# An antibody Fv against a Wohlfahrtiimonas DUF2750 protein

The binder, an antibody Fv, covered an acidic face of a DUF2750 domain-containing protein from Wohlfahrtiimonas. That surface took in the N-terminal helix, neighbouring strands with exposed hydrophobic side chains, and loops rich in carboxylates and amides.

Target sequence: MDQLQILQPFSDWVSDVLVDIPDETVAYVFNIYEENDAYLVDITGTSTFDASCEDWTDDINWDSGNEMFIIPKENFEGDWEEIHDAIAEALEALMDAEGELADALCDSDAVAVGFIDGELEIIWQEE

Starting Fv: VH: QVKLVQSGAEVKKPGASVKVSCKASGYISDFDFMAWVRQAPGQGLEWIGEISLRNGDTNYAQKFQGRATMTADTSTSTVYMELSSLRSEDTAVYYCARDWGAGRPMDVWGQGTTVTVSS VL: DIQMTQSPSSLSASVGDRVTITCQASQDVRTYLNWYQQKPGKAPKLLIYYTSFLQSGVPSRFSGSGSGTDYTFTISSLQPEDIATYYCQQGRSSPVTFGGGTKVEIK

In silico complex, binder last:
Amino acid sequence: MDQLQILQPFSDWVSDVLVDIPDETVAYVFNIYEENDAYLVDITGTSTFDASCEDWTDDINWDSGNEMFIIPKENFEGDWEEIHDAIAEALEALMDAEGELADALCDSDAVAVGFIDGELEIIWQEE
Amino acid sequence: QVKLVQSGAEVKKPGASVKVSCKASGYISDFDFMAWVRQAPGQGLEWIGEISLRNGDTNYAQKFQGRATMTADTSTSTVYMELSSLRSEDTAVYYCARDWGAGRPMDVWGQGTTVTVSS
Amino acid sequence: DIQMTQSPSSLSASVGDRVTITCQASQDVRTYLNWYQQKPGKAPKLLIYYTSFLQSGVPSRFSGSGSGTDYTFTISSLQPEDIATYYCQQGRSSPVTFGGGTKVEIK
């Protein structure tokens, strides 16, 4: 599975879990977890955003729950950098598309991606 | 490689309960789900429900709500499914399977446990 | 519940033949359509996940396609070891549901 192959299942997953968003949610973080056999993704929504720091990622008022997007390592060629890039590119493609999902994400102050214990990449920001 | 090993065959009378175990050998992530699927003789596959290994949340098919109970013991890497108020139509092979969450692909299956319910 | 209607219920074909099995969902299941092989006395084995992706270790003669409610599983060149029952399964909505199965035999 490569970057192009994950776009559709990733988009379907986001569409299914990005529901019941509180009005106060202003930003989203796509969190990547590394497990022994797989990479996993969940989403958190935050009530604040501040481009000058990462403290806003702790102001969680919504999350995608237990239903994670899972990429088994045996089915993916690459390491953590390739998985990060693949998720970021899929998310960028998703946000560039037309439709309700893209509109919902672009209606925020920011969308970010990163490993839970690594650097955060802001892939989209209003203004 | 992860393997799922289930408990042995059971013979039960109508009205009894059965508890089937499913033990993982190898690594099982906290983020995995364990599903239970049964197959009556000569029939297809029927999903019973699943349990989250992260927090123990369960999700049962409506048909089994109130009769099926799934639990997990993370210290022994073992999941249990108990089915109560057994009837003859509950005679089946019961499988545990690991699924990935999104889309529910079941990539590792136990060997199956035959449960026979007879008067 | 999403009903999965699988066709045919059985088929018989020669070694080397192309085999096609279809699965129709009562509602849109998006990419969440998986295919399994089951041999007598054995547990099911995942072959195809997310409609079209081969599980690791599965021969390339197996493929899947489809979208929405209509899905197709293909064996490009039937081999003797492919004698089995094949199942589709949707994973979009609870309860998870399977097709009725297709028994594949060699003529």

Binder residues are labelled heavy or light, and all others belong to the target. Numbering is sequential along each chain and follows no antibody scheme. All structures and binding effects were computed, and none was measured.

## Design 1: heavy F31Y/S52Y, light F53W

In the starting Fv, heavy Phe31 in CDR-H1 lay against Tyr33, Glu35, Leu40 and Met68, while heavy Ser52 in CDR-H2 only grazed Asn66. Light Phe53 in CDR-L2 covered Met1, Gln5 and Pro9. The short version for these mutations: likely better binding.

Heavy Tyr31 kept the same neighbours, heavy Tyr52 rested against Asn66, and light Trp53 added Ile6 on the helix. The larger side chains probably buried enough surface to outweigh lost light-chain contacts with Asp16 and Asn75, though none was tested alone. All three were carried forward.

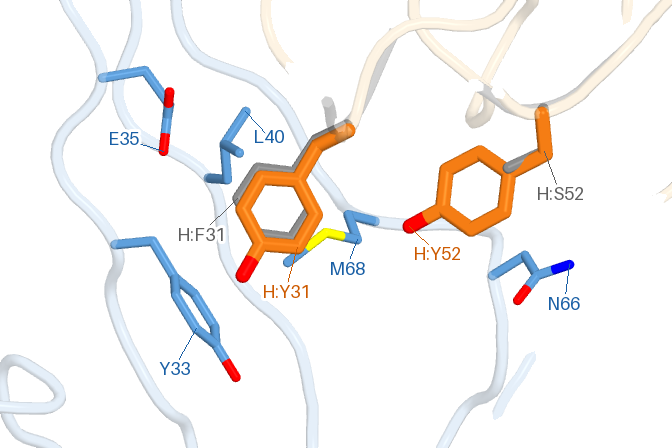
Heavy F31Y/S52Y beside Tyr33, Glu35, Leu40, Asn66 and Met68, with old side chains in gray, new ones in orange and target residues in blue. These views use one predicted model apiece and draw its polar contacts as dashes; the description keeps to bonds found in a majority of the models.

## Design 2: heavy D99A/A102K, light R30K

In CDR-H3, heavy Asp99 had no lasting target contact, and heavy Ala102 merely brushed Trp13, Glu67, Met68 and Phe69. Light Arg30 in CDR-L1 touched Asp12 and formed a salt bridge with Asp16. With these mutations, the binder's engagement with the target was predicted to be enhanced.

Heavy Lys102 lay along Trp13, Asp16 and Glu67 and made a backbone-to-backbone hydrogen bond with Met68. Light Lys30 kept the salt bridge and hydrogen-bonded to Ser15. Lysine plausibly suited heavy position 102 by offering methylenes to the tryptophan and positive charge to the acids, but removing heavy Asp99 may also have eased repulsion. The set was kept.

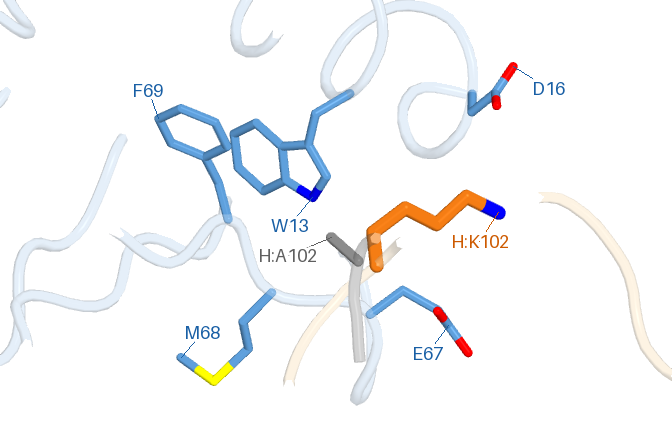
Heavy A102K among Trp13, Asp16, Glu67, Met68 and Phe69.

## Design 3: light T31H/Y32K

Light Thr31 sat against Gln8 and Pro9 and hydrogen-bonded to Asp12 through both side chain and backbone. Light Tyr32 bonded to the backbone of Asp12 and Trp13. Built from the best design so far, this variant was predicted to be much the weaker binder.

It could not be placed reliably on the target and was dropped. Added positive charge apparently could not replace the close fit of two hydroxyl-bearing side chains against the helix.

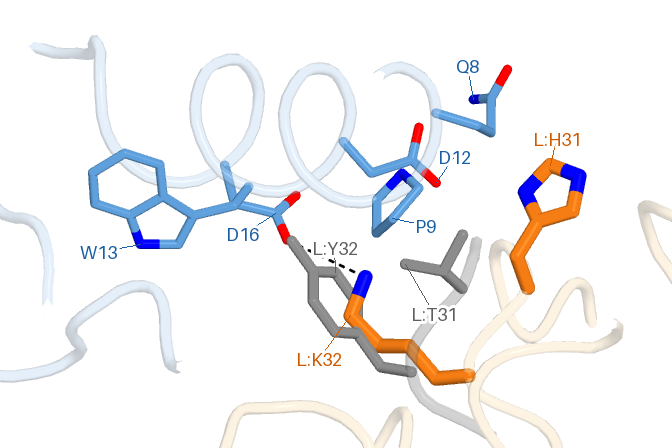
Light T31H/Y32K near Gln8, Pro9, Asp12, Trp13 and Asp16.

## Design 4: heavy W100L/P105I

Heavy Trp100 leaned on Ile70 and Pro72, while heavy Pro105 made no consistent contact. On this prediction, W100L/P105I would make binding stronger.

Heavy Leu100 retained only Ile70, but heavy Arg98 gained a salt bridge to Asp37 and light Tyr49 settled against Asn75. Light-chain contacts to Met1 and Glu74 were reduced. The mutated residues' own contacts did not explain the gain, although losing a bulky ring and a proline may have let CDR-H3 sit differently. This became the best design so far.

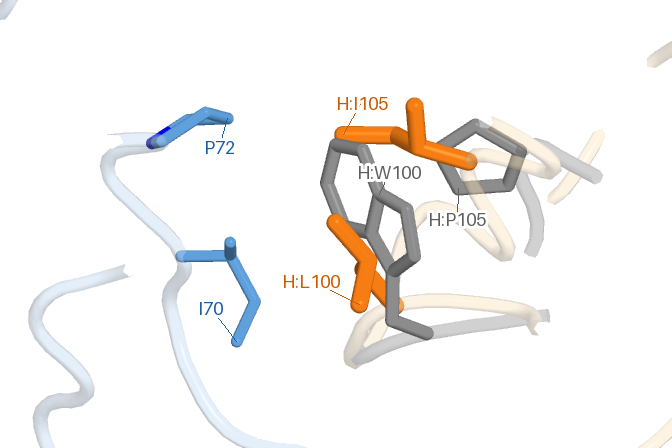
Heavy W100L/P105I with Ile70 and Pro72.

## Design 5: heavy Y27V/S29N/Y31L

Heavy Tyr27 and Ser29 both hydrogen-bonded to Glu35, the former also touching Asn36. Heavy Tyr31 covered Tyr33, Leu40 and Met68. In short, binding was predicted to stay about the same.

Both hydrogen bonds and the Leu40 contact disappeared, yet the loop still touched Tyr33, Glu35, Asn36 and Met68. Those bonds may have been worth little, as is common where water competes for them. The mutations were not adopted.

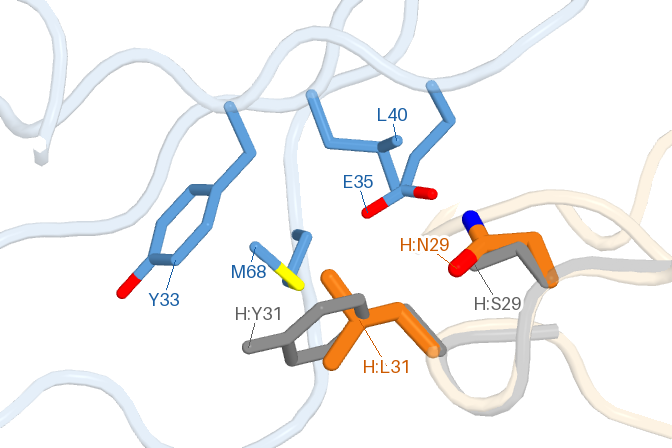
Heavy S29N/Y31L beside Tyr33, Glu35, Leu40 and Met68.

## Design 6: heavy D30E/M34I, light S52D

Heavy Asp30, heavy Met34 and light Ser52 all lacked a stable partner on the target. With the three replaced, engagement was expected to be roughly preserved.

The new side chains stayed out of the interface too, which probably explained the tolerance. Light Ser56 gained a hydrogen bond to Glu74 without evident benefit, and the variant was set aside.

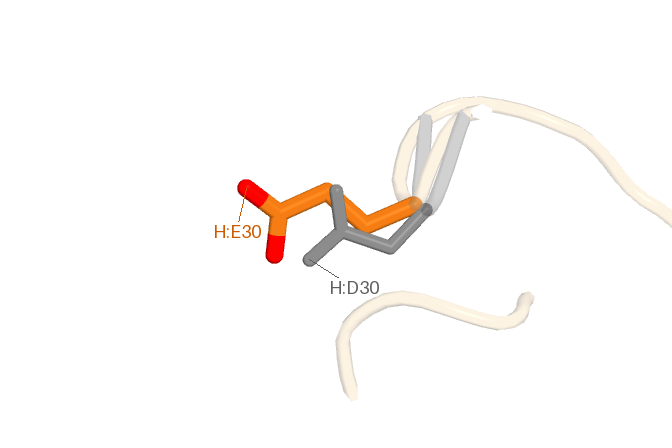
Heavy D30E, with no target residue close enough to be drawn.

## Design 7: heavy Y52S/K102G

Heavy Tyr52 rested on Asn66, and heavy Lys102 spanned Trp13, Asp16 and Glu67. Against the best design so far, the Y52S/K102G variant was modelled as a far weaker binder.

Heavy Gly102 kept the backbone bond to Met68 but lost the side-chain contacts, and heavy Ser52 scarcely reached Asn66. This suggested that at least one of the removed side chains mattered greatly, though glycine may also have loosened CDR-H3. Neither mutation was kept.

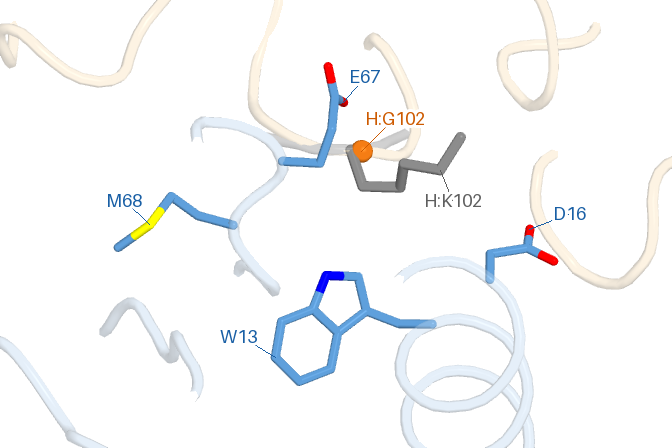
Heavy K102G among Trp13, Asp16, Glu67 and Met68.

## Design 8: heavy Y31D, light Y49W/L54T

Heavy Tyr31 occupied the patch formed by Tyr33, Leu40 and Met68. Light Tyr49, a framework residue, touched Pro72 and hydrogen-bonded to Asn75, which also bonded to the backbone of light Leu54. By this prediction, the mutations would make binding much weaker.

Heavy Asp31 kept only Met68 and brought a negative charge close to Glu35. Light Trp49 held its neighbours but lost the hydrogen bond, while light Thr54 kept the backbone bond. CDR-L1 also shed some helix contacts. Since phenylalanine, tyrosine and leucine had all been accommodated at heavy position 31, the carboxylate was a plausible contributor. The set was discarded.

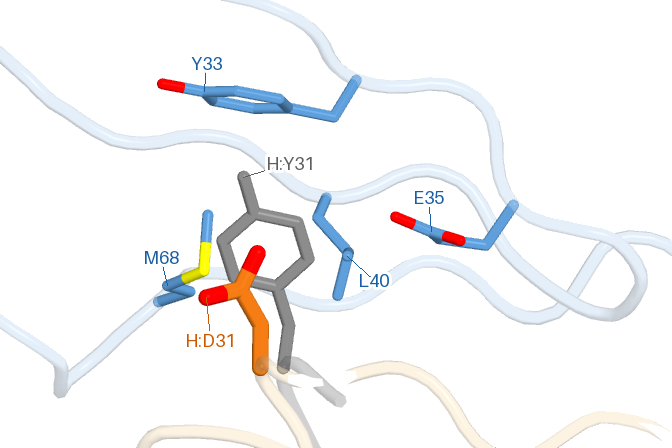
Heavy Y31D beside Tyr33, Glu35, Leu40 and Met68.

## Design 9: light W53Y/S56D

Light Trp53 lay over Gln5, Ile6 and Pro9. Light Ser56 touched Glu74 and bonded to Asn75 through its backbone. The short version for W53Y/S56D: worse predicted binding.

Light Tyr53 reached Met1 and bonded to the Gln5 backbone but gave up Ile6. Light Asp56 lost the Asn75 bond and sat near the like charge of Glu74. Either repulsion or the smaller ring could have been responsible, and neither mutation went forward.

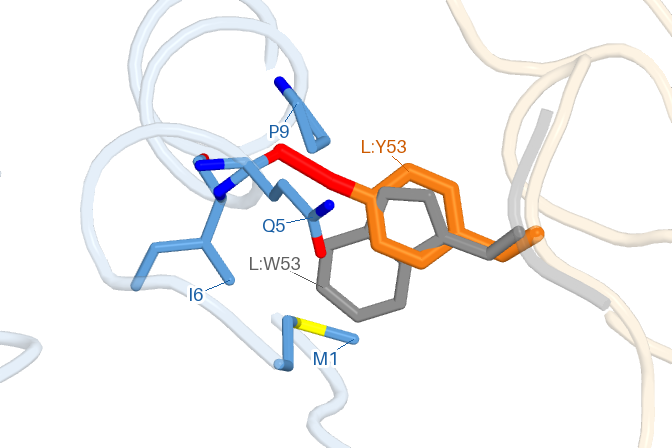
Light W53Y with Met1, Gln5, Ile6 and Pro9.

## Design 10: heavy R98K/G101H

Heavy Arg98 formed the salt bridge to Asp37, and heavy Gly101 lay just within reach of Glu67, Met68 and Ile70. If the binder took on R98K/G101H, its engagement was expected to be severely impaired.

No dependable complex emerged, and the pair was rejected. Histidine may have crowded the target where glycine passed close, or lysine may have failed to reproduce arginine's reach.

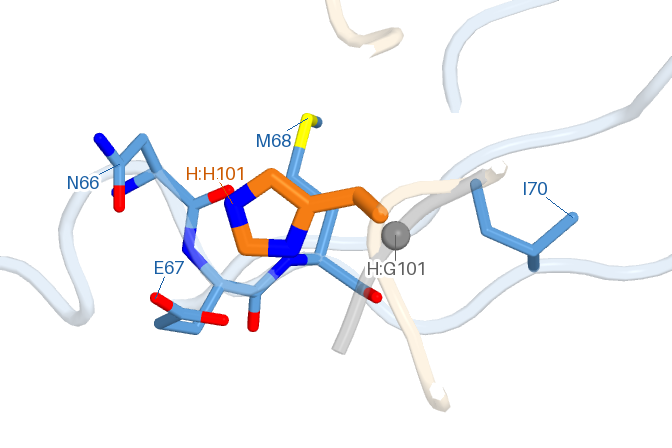
Heavy G101H, laid onto the earlier design's pose, near Asn66, Glu67, Met68 and Ile70.

## Design 11: heavy G101L, light T31N/Y32F

Heavy Gly101 skirted Met68 and its neighbours, while light Thr31 and Tyr32 held the helix around Asp12. Made from the best design so far, this variant was computed to bind far more weakly.

Its position on the target was uncertain, so no new contacts could be read. Phenylalanine lacked the hydroxyl for bonding to the helix backbone, asparagine changed the geometry offered to Asp12, and leucine added bulk. Any of these might have contributed, and none was retained.

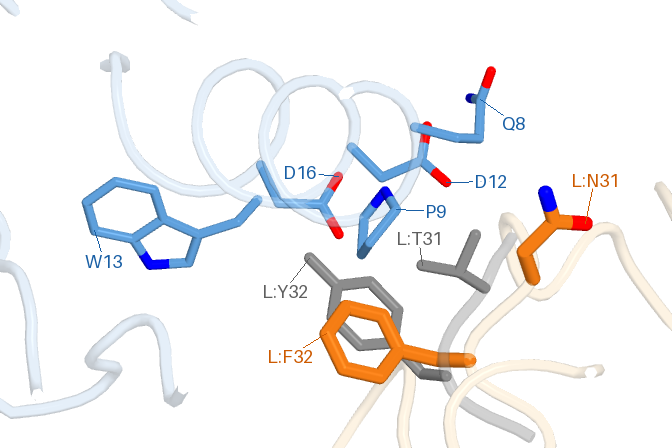
Light T31N/Y32F, laid onto the earlier design's pose, near Gln8, Pro9, Asp12, Trp13 and Asp16.

## Design 12: heavy S29D, light T31Y/S56R

Heavy Ser29 bonded to Glu35, light Thr31 fitted against Gln8, Pro9 and Asp12, and light Ser56 met Glu74 and Asn75. In brief, the prediction was much worse binding.

Again there was no trustworthy binding mode, and the variant was dropped. Tyrosine may have been too large for the threonine's place on the helix, and heavy Asp29 may have repelled Glu35. The effect of light Arg56 could not be separated.

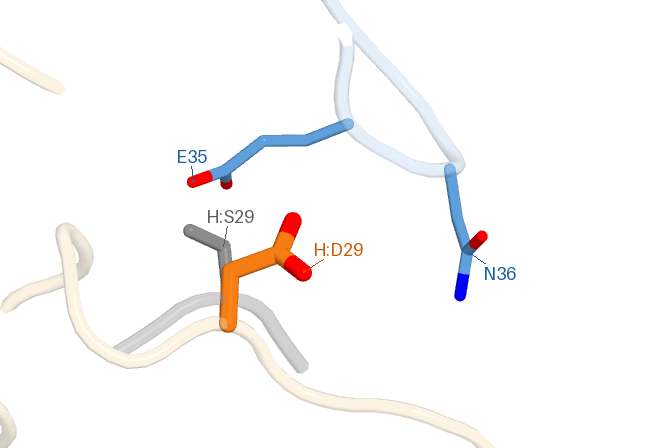
Heavy S29D beside Glu35 and Asn36.

## Design 13: heavy Y52F/G101S, light Y49T

Heavy Tyr52 contacted Asn66, heavy Gly101 passed close to Met68, and light Tyr49 engaged Pro72 and Asn75. With these substitutions, engagement was predicted to be greatly impaired.

Heavy Phe52 still met Asn66, and heavy Ser101 added hydrogen bonds to the backbone of Asn66 and Met68. Heavy Lys102 even gained a salt bridge to Asp16. Light Thr49, however, lost Pro72 and hardly reached Asn75. That loss, or a conformational cost of replacing glycine, may have outweighed the new bonds. The set was not kept.

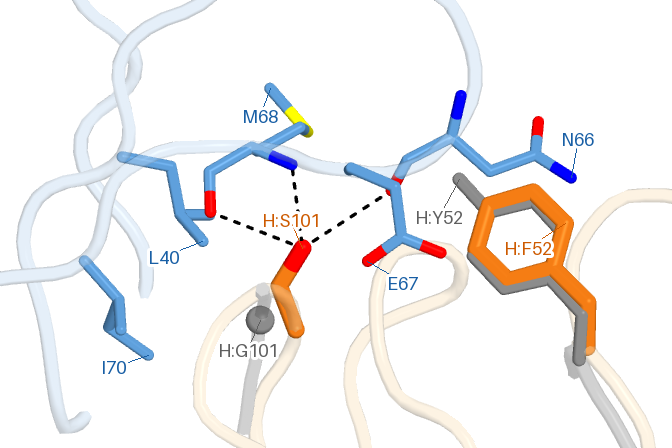
Heavy Y52F/G101S with Leu40, Asn66, Glu67, Met68 and Ile70.

## Design 14: heavy G101F/K102W, light Y50F

Heavy Gly101 and Lys102 ran beside Glu67 and Met68, the lysine extending to Trp13 and Asp16. Light Tyr50 touched Pro9 and Phe69 and bonded to the Ile70 backbone. Compared with the best design so far, this variant was by far the weaker binder in the model.

It found no convincing placement and was discarded. Two large rings may have overfilled the space between the helix and Met68, while the lysine's charge and the tyrosine's hydroxyl were also lost.

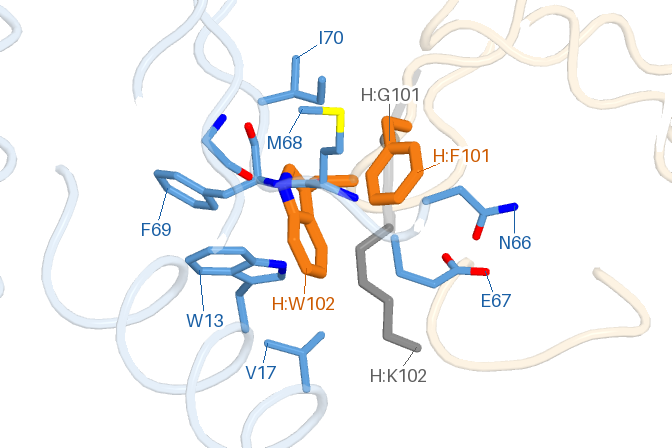
Heavy G101F/K102W, laid onto the earlier design's pose, with target residues including Trp13, Glu67, Met68, Phe69 and Ile70.

## The final design

Design 4 was the best overall, with predicted binding far better than that of the starting Fv. It carried heavy F31Y/S52Y/D99A/W100L/A102K/P105I and light R30K/F53W.

Final Fv: VH: QVKLVQSGAEVKKPGASVKVSCKASGYISDYDFMAWVRQAPGQGLEWIGEIYLRNGDTNYAQKFQGRATMTADTSTSTVYMELSSLRSEDTAVYYCARALGKGRIMDVWGQGTTVTVSS VL: DIQMTQSPSSLSASVGDRVTITCQASQDVKTYLNWYQQKPGKAPKLLIYYTSWLQSGVPSRFSGSGSGTDYTFTISSLQPEDIATYYCQQGRSSPVTFGGGTKVEIK

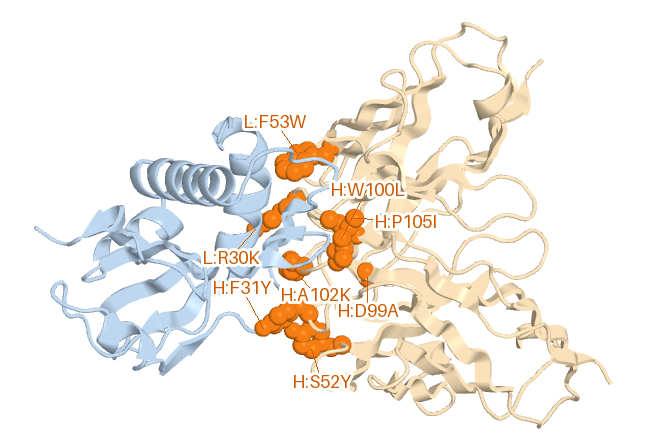
The final complex, with the target in pale blue, the binder in pale orange and side chains that differ from the start as orange spheres.

## What this target wants from a binder

Mutations always came in groups, so preferences at single positions remain inferences. In CDR-H3, the predictions favored a long cationic side chain at heavy 102, reaching Trp13, Asp16 and Glu67, together with glycine at heavy 101 and arginine at heavy 98 facing Asp37. Leucine sufficed at heavy 100. Elsewhere they favored an uncharged, hydrophobic or aromatic residue at heavy 31 and a ring at heavy 52. Heavy Arg104 and light Arg92 formed salt bridges to Glu67 and Asp16, respectively, but were never varied.

Along the helix, the favored light chain had a positive residue at 30, threonine at 31, tyrosine at 32 and a broad aromatic at 53. Light Tyr49 and Tyr50 supplied rings and hydrogen bonds to the stretch from Phe69 to Asn75. Heavy 27, 30 and 34 and light 52 tolerated the changes tried.

The predictions went against designs that placed carboxylates beside Glu35 or Glu74, added a side chain at heavy 101, or replaced heavy Lys102 or light Thr31, Tyr32, Tyr49 or Tyr50. They favored positive charge toward this acidic face, provided the close fit and hydrogen bonds at those positions were kept.